Student: I have two sequences to start from. The target is a cupin domain-containing protein from Haloarcula: MNVVADDSFEEVEVEPGVYLAQLAGGEEMSIQHLRMEPDALIPEHSHHHEQVGFVYQGEQTFVLEDGEAVTVGPGGSYQLASHEVHEVENRGDEELLAVDIFSPPRTNPDWME
The starting design is an 81-residue minibinder: GEERLIRFVERLLRRLPPEEREVFREAGIAFIRYSSAEDASPRRRAVREALARHGFTDYERAGHILARLIYEARREERAAR

In silico complex, binder last:
């Protein structure tokens, strides 16, 4: 059993206005916290991990490989396949707060190094 | 609006090396002009074409530069409202 308490995770600003934090993880999956300020964006990227996520505040807009823009609001969830290319934007007026779950676990992401 | 955002982008270009300013002026303007709520294909195409016209091939670095320029311009434009 592993716990990362609310007051014990550390954020890293990975793009202007974009903050990630490593949360709990195990043998099969890991959790990452995402905080994005209004107008912030994460440029086009991909990773080998399958990702599912959940928005609990604000709106998360994905720009997919074909250019389609999909917006997920609070209480909404999403799935991105292994190697699926995407961009992320906060087009709203409030801070976006979400959690992302990766399988296999994403324990040494590039932004921590 | 759009014209103000473009002026903010142009001012922020001074933070880039001189040889990269024109490519990111064109890419930043393309990003702003072709943004759409539902379909980013025109924006993605316009940005890619601007990079290609200047022979800029480090697409990962281009993404990070645009993310900073666009975020900072949007924040300045919002603060100016």
């Amino acid at each position: 059993m592993n716990v990362v308490a609310d007051d014990s995770f550390e954020e890293v600003e990975v793009e202007p206005g974009v903050y990630l934090a490593q949360l709990a993880g195990g043998e099969e999956m890991s959790i990452q916290h995402l905080r994005m300020e209004p107008d912030a964006l994460i440029p086009e990227h991909s990773h080998h991990h399958e990702q599912v996520g959940f928005v609990y505040q604000g709106e998360q807009t994905f720009v997919l490989e074909d250019g389609e823009a999909v917006t997920v609001g609070p209480g909404g969830s999403y799935q991105l396949a292994s190697h699926e290319v995407h961009e992320v934007e906060n087009r709203g007026d409030e801070e976006l707060l979400a959690v992302d779950i990766f399988s296999p676990p994403r324990t040494n992401p590039d932004w921590m190094e | 609006g759009e014209e103000r955002l473009i002026r903010f982008v142009e001012r922020l270009l001074r933070r880039l090396p001189p040889e990269e300013r024109e490519v990111f002026r064109e890419a930043g303007i393309a990003f702003i002009r072709y943004s759409s709520a539902e379909d980013a294909s025109p924006r993605r195409r316009a940005v890619r074409e601007a990079l290609a016209r200047h022979g800029f091939t480090d697409y990962e670095r281009a993404g990070h530069i645009l993310a900073r320029l666009i975020y900072e311009a949007r924040r300045e434009e919002r603060a100016a409202r």
Where do they meet?

Tutor: The binder uses helix 3, helix 4 and the loop before helix 3. They cover target strands and loops that include E15, P16, D39, L41, V63, G67, E87, E89 and R91. Much of that surface is acidic, with a few greasy patches. No binding has been measured for anything we discuss; structures and outcomes alike are predictions.

Student: The first substitution is Y71R, on helix 4. Y71 packs against the target's P16, G17, D39 and A40, and hydrogen-bonds to its E37. What happens?

Tutor: Computed binding goes down sharply, so the starting design remains the current lead. The model no longer settles on a clear placement for the binder, so R71 has no contacts to read. Probably arginine, though it could suit the acidic neighbors, can't replace the broad aromatic surface.

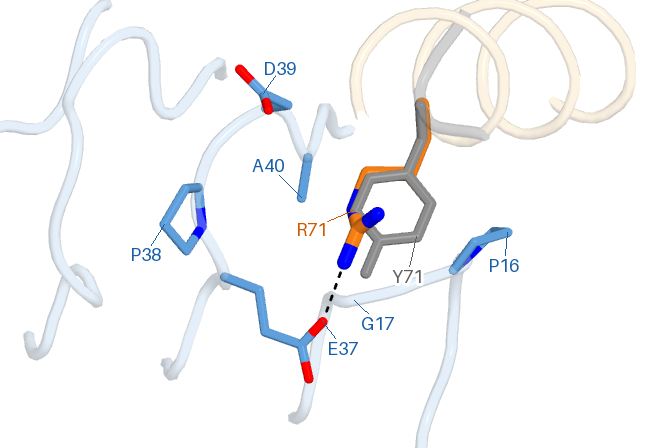
Y71R near the target's P16, G17, E37, P38, D39 and A40, with the old side chain gray, the new one orange and target residues blue. Here and below, any dashes link polar atoms that lie close in one sampled model; the text follows the consensus of the predictions, so the two can differ.

Student: Next is F31N, on helix 2. F31 only grazes the target's E89. Does it matter?

Tutor: It does: computed binding goes down, and the lead is unchanged. N31 has no lasting contact with the target. R44 and R74 gain salt bridges to the target's E44 and E89, but E38 loses its backbone pairing with the target's A69. One likely factor is the swap of a large, greasy ring for a small polar group.

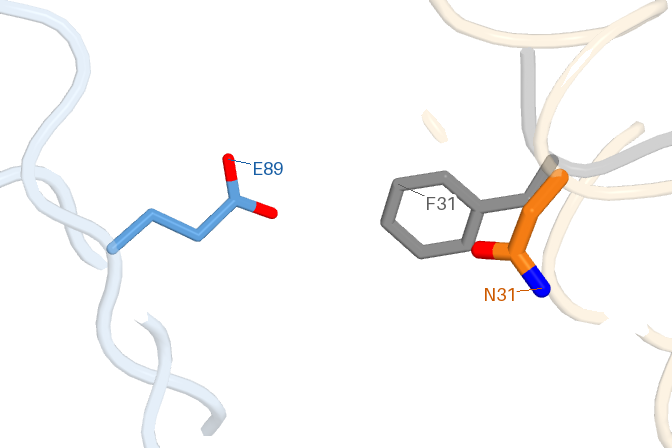
F31N, shown with the target's E89.

Student: Then S41D, on helix 3. The S41 side chain hydrogen-bonds to the backbone of the target's D66.

Tutor: Here too computed binding goes down, and the design is set aside. D41 makes only slight contact with the target's D66 and G67, and the serine's hydrogen bond is gone. An added negative charge beside D66 is probably unwelcome.

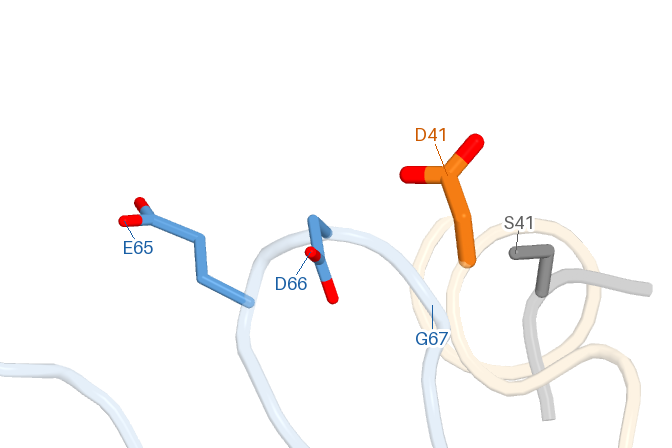
S41D, shown with the target's E65, D66 and G67.

Student: Now two substitutions together on helix 4, R68V and R75I. R68 packs on the target's P16, and R75 on its D39.

Tutor: Computed binding goes down by a wide margin, and the lead stays. V68 still rests on P16, while I75 has no stable contact. Losing a positive charge near the acidic D39 may hurt, but the pair was never split, so neither change can be blamed alone.

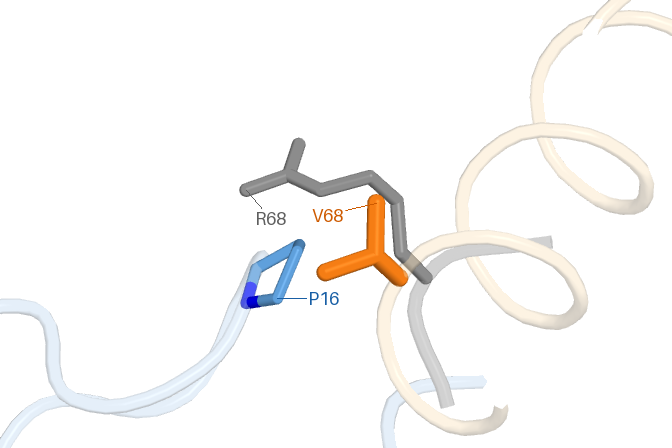
R68V, shown with the target's P16.

Student: Another pair, on helix 3: A40F with R44D. A40 packs on the target's V63 and G67 and pairs with G67 through its backbone. R44 bridges to E87, packs on E65, and hydrogen-bonds to the backbone of L64 and E65, all on the target.

Tutor: This one also sends computed binding far down, so it isn't kept. F40 keeps the old contacts and adds the target's A69 and R91. D44 loses everything R44 had and sits near E87, negative facing negative. That repulsion is a plausible cause, though the two changes came together.

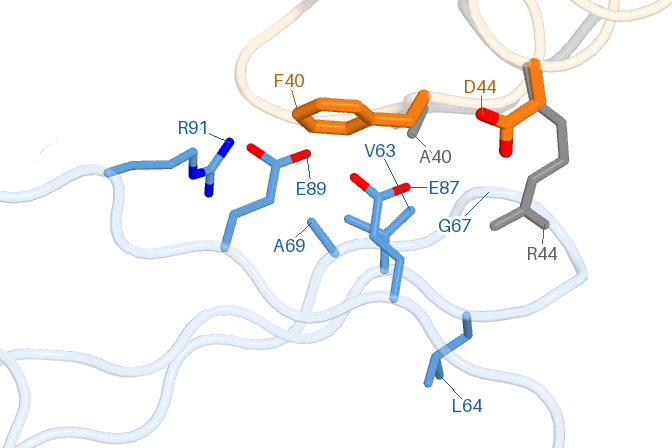
A40F and R44D, shown with the target's V63, L64, G67, A69, E87, E89 and R91.

Student: What about A37S, in the loop? A37 hydrogen-bonds to the target's R91 through its backbone.

Tutor: Computed binding holds about level, and the lead is kept. S37 makes the same backbone bond. That fits a position where the backbone does the work and a small side chain adds little.

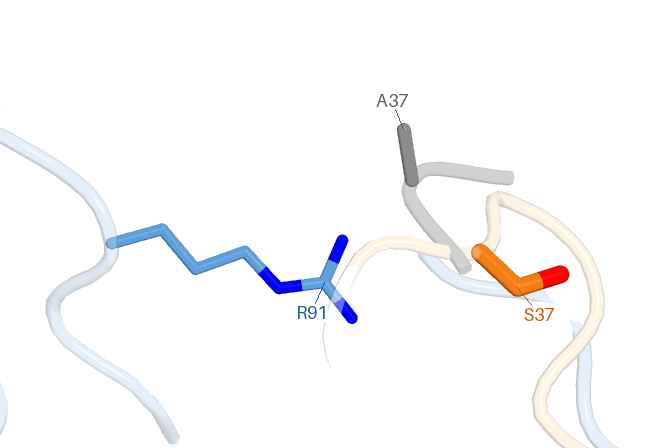
A37S, shown with the target's R91.

Student: Then G63Y and R78Y together, both on helix 4. G63 lightly brushes the target's P43, and R78 bridges to its D39 and D93.

Tutor: Computed binding goes down steeply, and the lead survives. The predicted placement is too uncertain to give contacts for either tyrosine. Tyrosine can't supply the positive charge that R78 offers two aspartates, but the bulk added at 63 may matter as well.

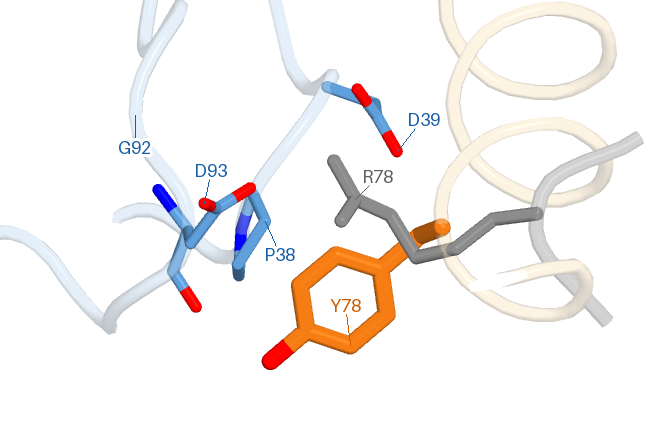
R78Y, laid onto the earlier design's pose, with the target's P38, D39, G92 and D93.

Student: Next, S36G in the loop. S36 has only a glancing contact with the target's R91.

Tutor: This time computed binding goes up, and S36G becomes the current lead. G36 now hydrogen-bonds to R91 through its backbone, next to A37's bond. Glycine, having no side chain, may let the loop settle more easily there.

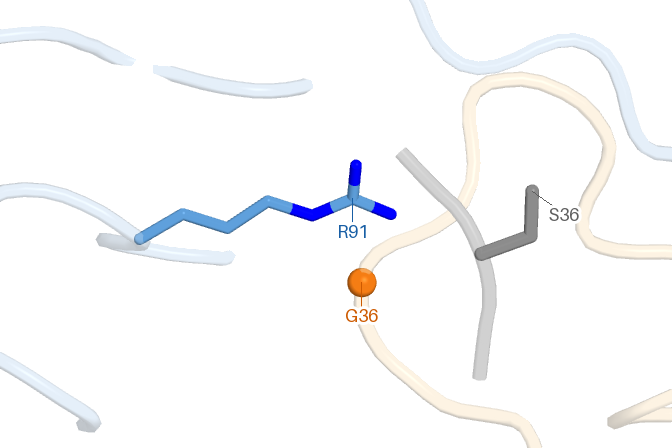
S36G, shown with the target's R91.

Student: On that new lead comes H64L, on helix 4. H64 hydrogen-bonds to the target's E15 and packs on E15 and P43.

Tutor: A large drop in computed binding follows, and the S36G design stays in front. L64 still packs on P43 but loses E15 entirely. Leucine is greasy and can't form a side-chain hydrogen bond, which likely leaves the acid unsatisfied.

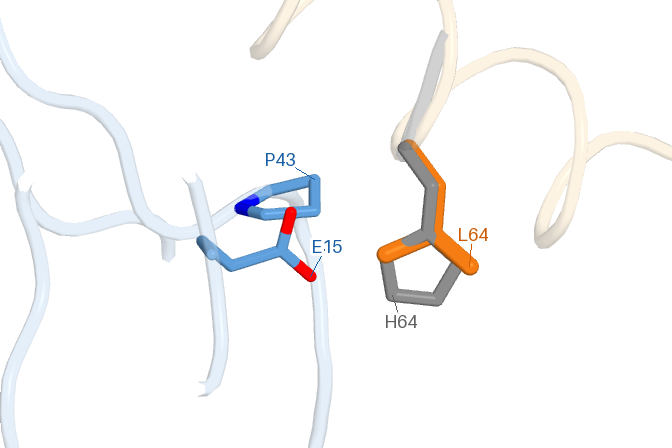
H64L, shown with the target's E15 and P43.

Student: Now A40K with R78G. A40 still has its packing and backbone pairing with the target's G67, and R78 its bridge to the target's D39.

Tutor: Computed binding goes far down, and neither change is carried forward. No reliable placement comes out, so the new contacts are unknown. A long charged chain may fit badly where alanine packs closely, and glycine gives up the bridge to D39; the two effects can't be separated.

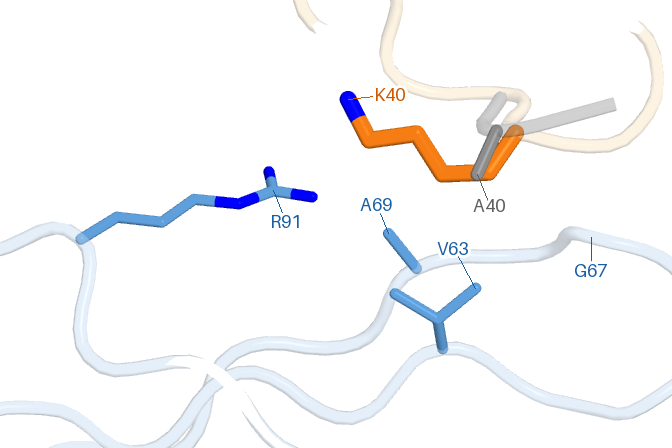
A40K, shown with the target's V63, G67, A69 and R91.

Student: R74N is next, on helix 4. R74 packs on the target's D39.

Tutor: Computed binding goes up, and the lead now carries S36G and R74N. N74 still packs on D39, while A40, R44 and Y71 each lose a contact elsewhere. The contacts don't explain the gain, especially as arginine's charge ought to suit an aspartate.

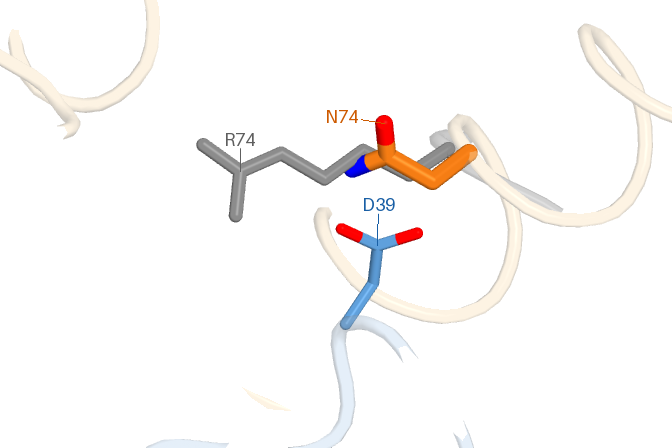
R74N, shown with the target's D39.

Student: Then R43E plus N74L. R43 bridges to the target's E87 and E89, though it also sits near the positively charged R91. N74 packs on the target's D39.

Tutor: Computed binding falls heavily, so the lead stands. The model finds no dependable pose. E43 would put a negative charge where two glutamates wait, a likely problem, but greasy L74 changed at the same time.

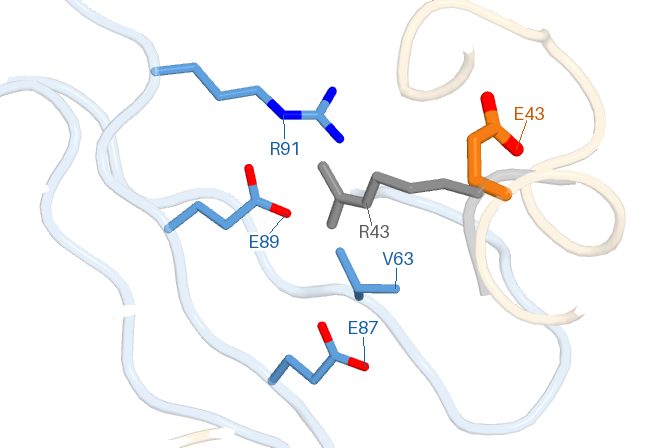
R43E, laid onto the earlier design's pose, with the target's V63, E87, E89 and R91.

Student: What about D39S, in the binder's own loop? The binder's D39 just touches the target's G67.

Tutor: Computed binding goes down a long way, and the lead is unchanged. The S39 side chain does gain a hydrogen bond to G67's backbone. Yet A37 and E38 lose their backbone bonds to the target's R91 and A69, and R44 loses its bridge to E87. Those losses may outweigh the gain.

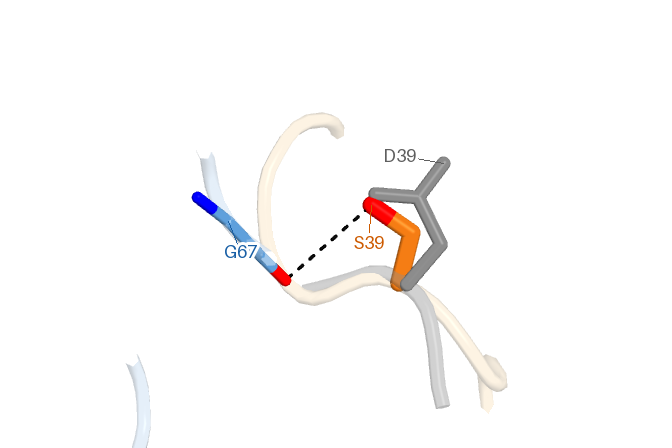
The binder's D39S, shown with the target's G67.

Student: Now E2K with R44K. E2, on helix 1, has no steady contact with the target. R44 bridges to the target's E87 and hydrogen-bonds to the backbone of L64 and E65.

Tutor: Computed binding goes up by a large step, and both substitutions join the lead. K44 bridges to the target's E44 and E87 and keeps the bond to L64's backbone, while R48 gives up its own bridge to E44. K2 still doesn't touch the target. A positive charge between two glutamates makes sense, but the pair wasn't tested separately, so the credit stays shared.

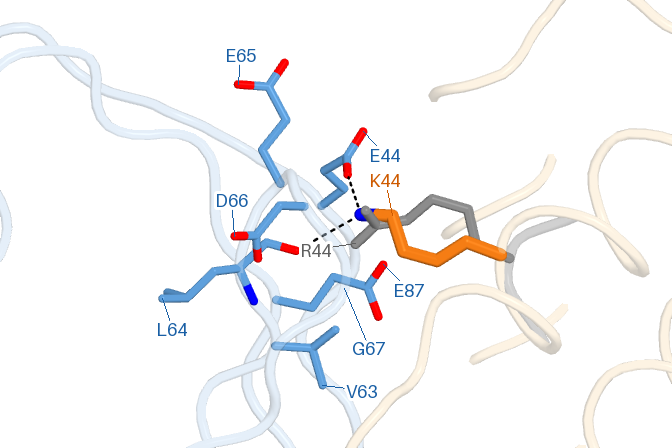
R44K, shown with the target's E44, V63, L64, E65, D66, G67 and E87.

Student: Then E38R, in the loop. E38 pairs with the target's A69, backbone to backbone.

Tutor: Computed binding barely moves, and the lead is retained. R38 forms the same pairing. Even a reversed charge seems to count for little when the backbone makes the contact.

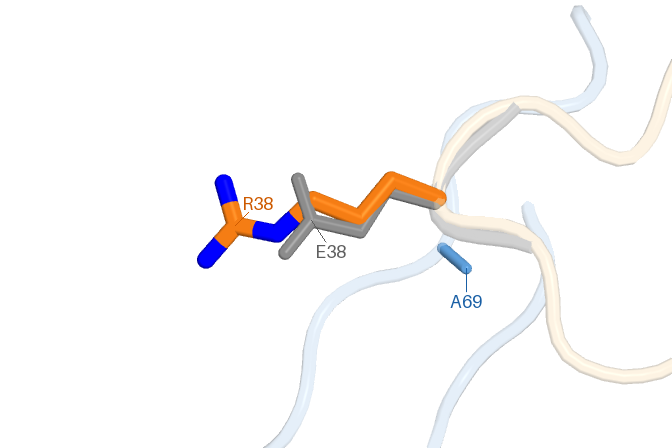
E38R, shown with the target's A69.

Student: And A67P, on helix 4? The binder's A67 packs on the target's L41.

Tutor: Computed binding drops far below the lead, which remains in place. P67 still packs on L41, but K44 loses its bridge to E87 and H64 its packing on E15. Proline fits poorly inside a helix, so the damage may spread beyond its own contact.

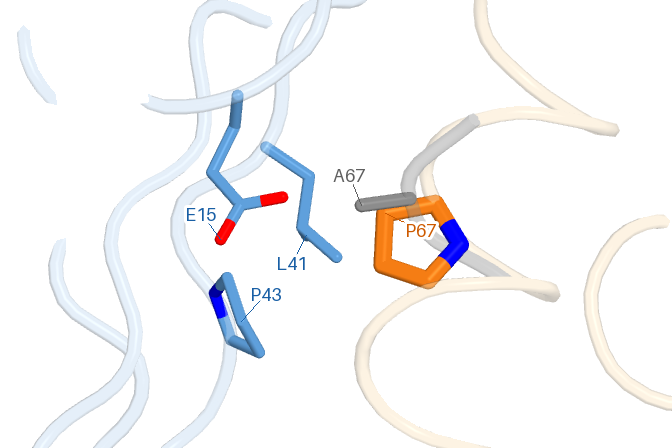
A67P, shown with the target's E15, L41 and P43.

Student: Which design stands as the best overall?

Tutor: The one carrying S36G, R74N, E2K and R44K, whose computed binding is far above the start's: GKERLIRFVERLLRRLPPEEREVFREAGIAFIRYSGAEDASPRKRAVREALARHGFTDYERAGHILARLIYEANREERAAR

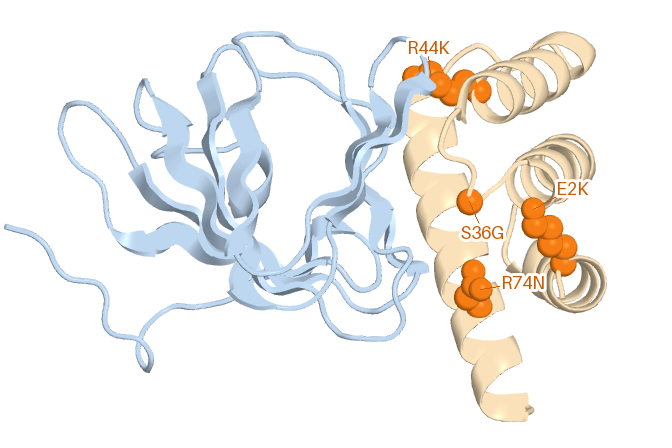
The whole final complex, target pale blue and binder pale orange, with side chains that differ from the start as orange spheres.

Student: So what does this target want from a binder?

Tutor: The predictions favor positive charge facing the target's acids: R43 toward E87 and E89, K44 toward E44 and E87, R78 toward D39. Acids at 43 or 44 fared badly, though always alongside another change. Position 74 is a caution, since asparagine beats arginine there.

They also favor an aromatic with a polar end at 71, an aromatic at 31, and histidine at 64 to reach E15 while packing on P43. Small residues suit 40 and 67, with proline best avoided at 67; the case against bulk or charge at 40 rests on paired changes. At 41, serine is preferred to an acid.

In the loop, 36 to 38 work through their backbone. Glycine helps at 36, while 37 and 38 tolerate the swaps tried. The binder's D39 is best left alone, despite its slight contact.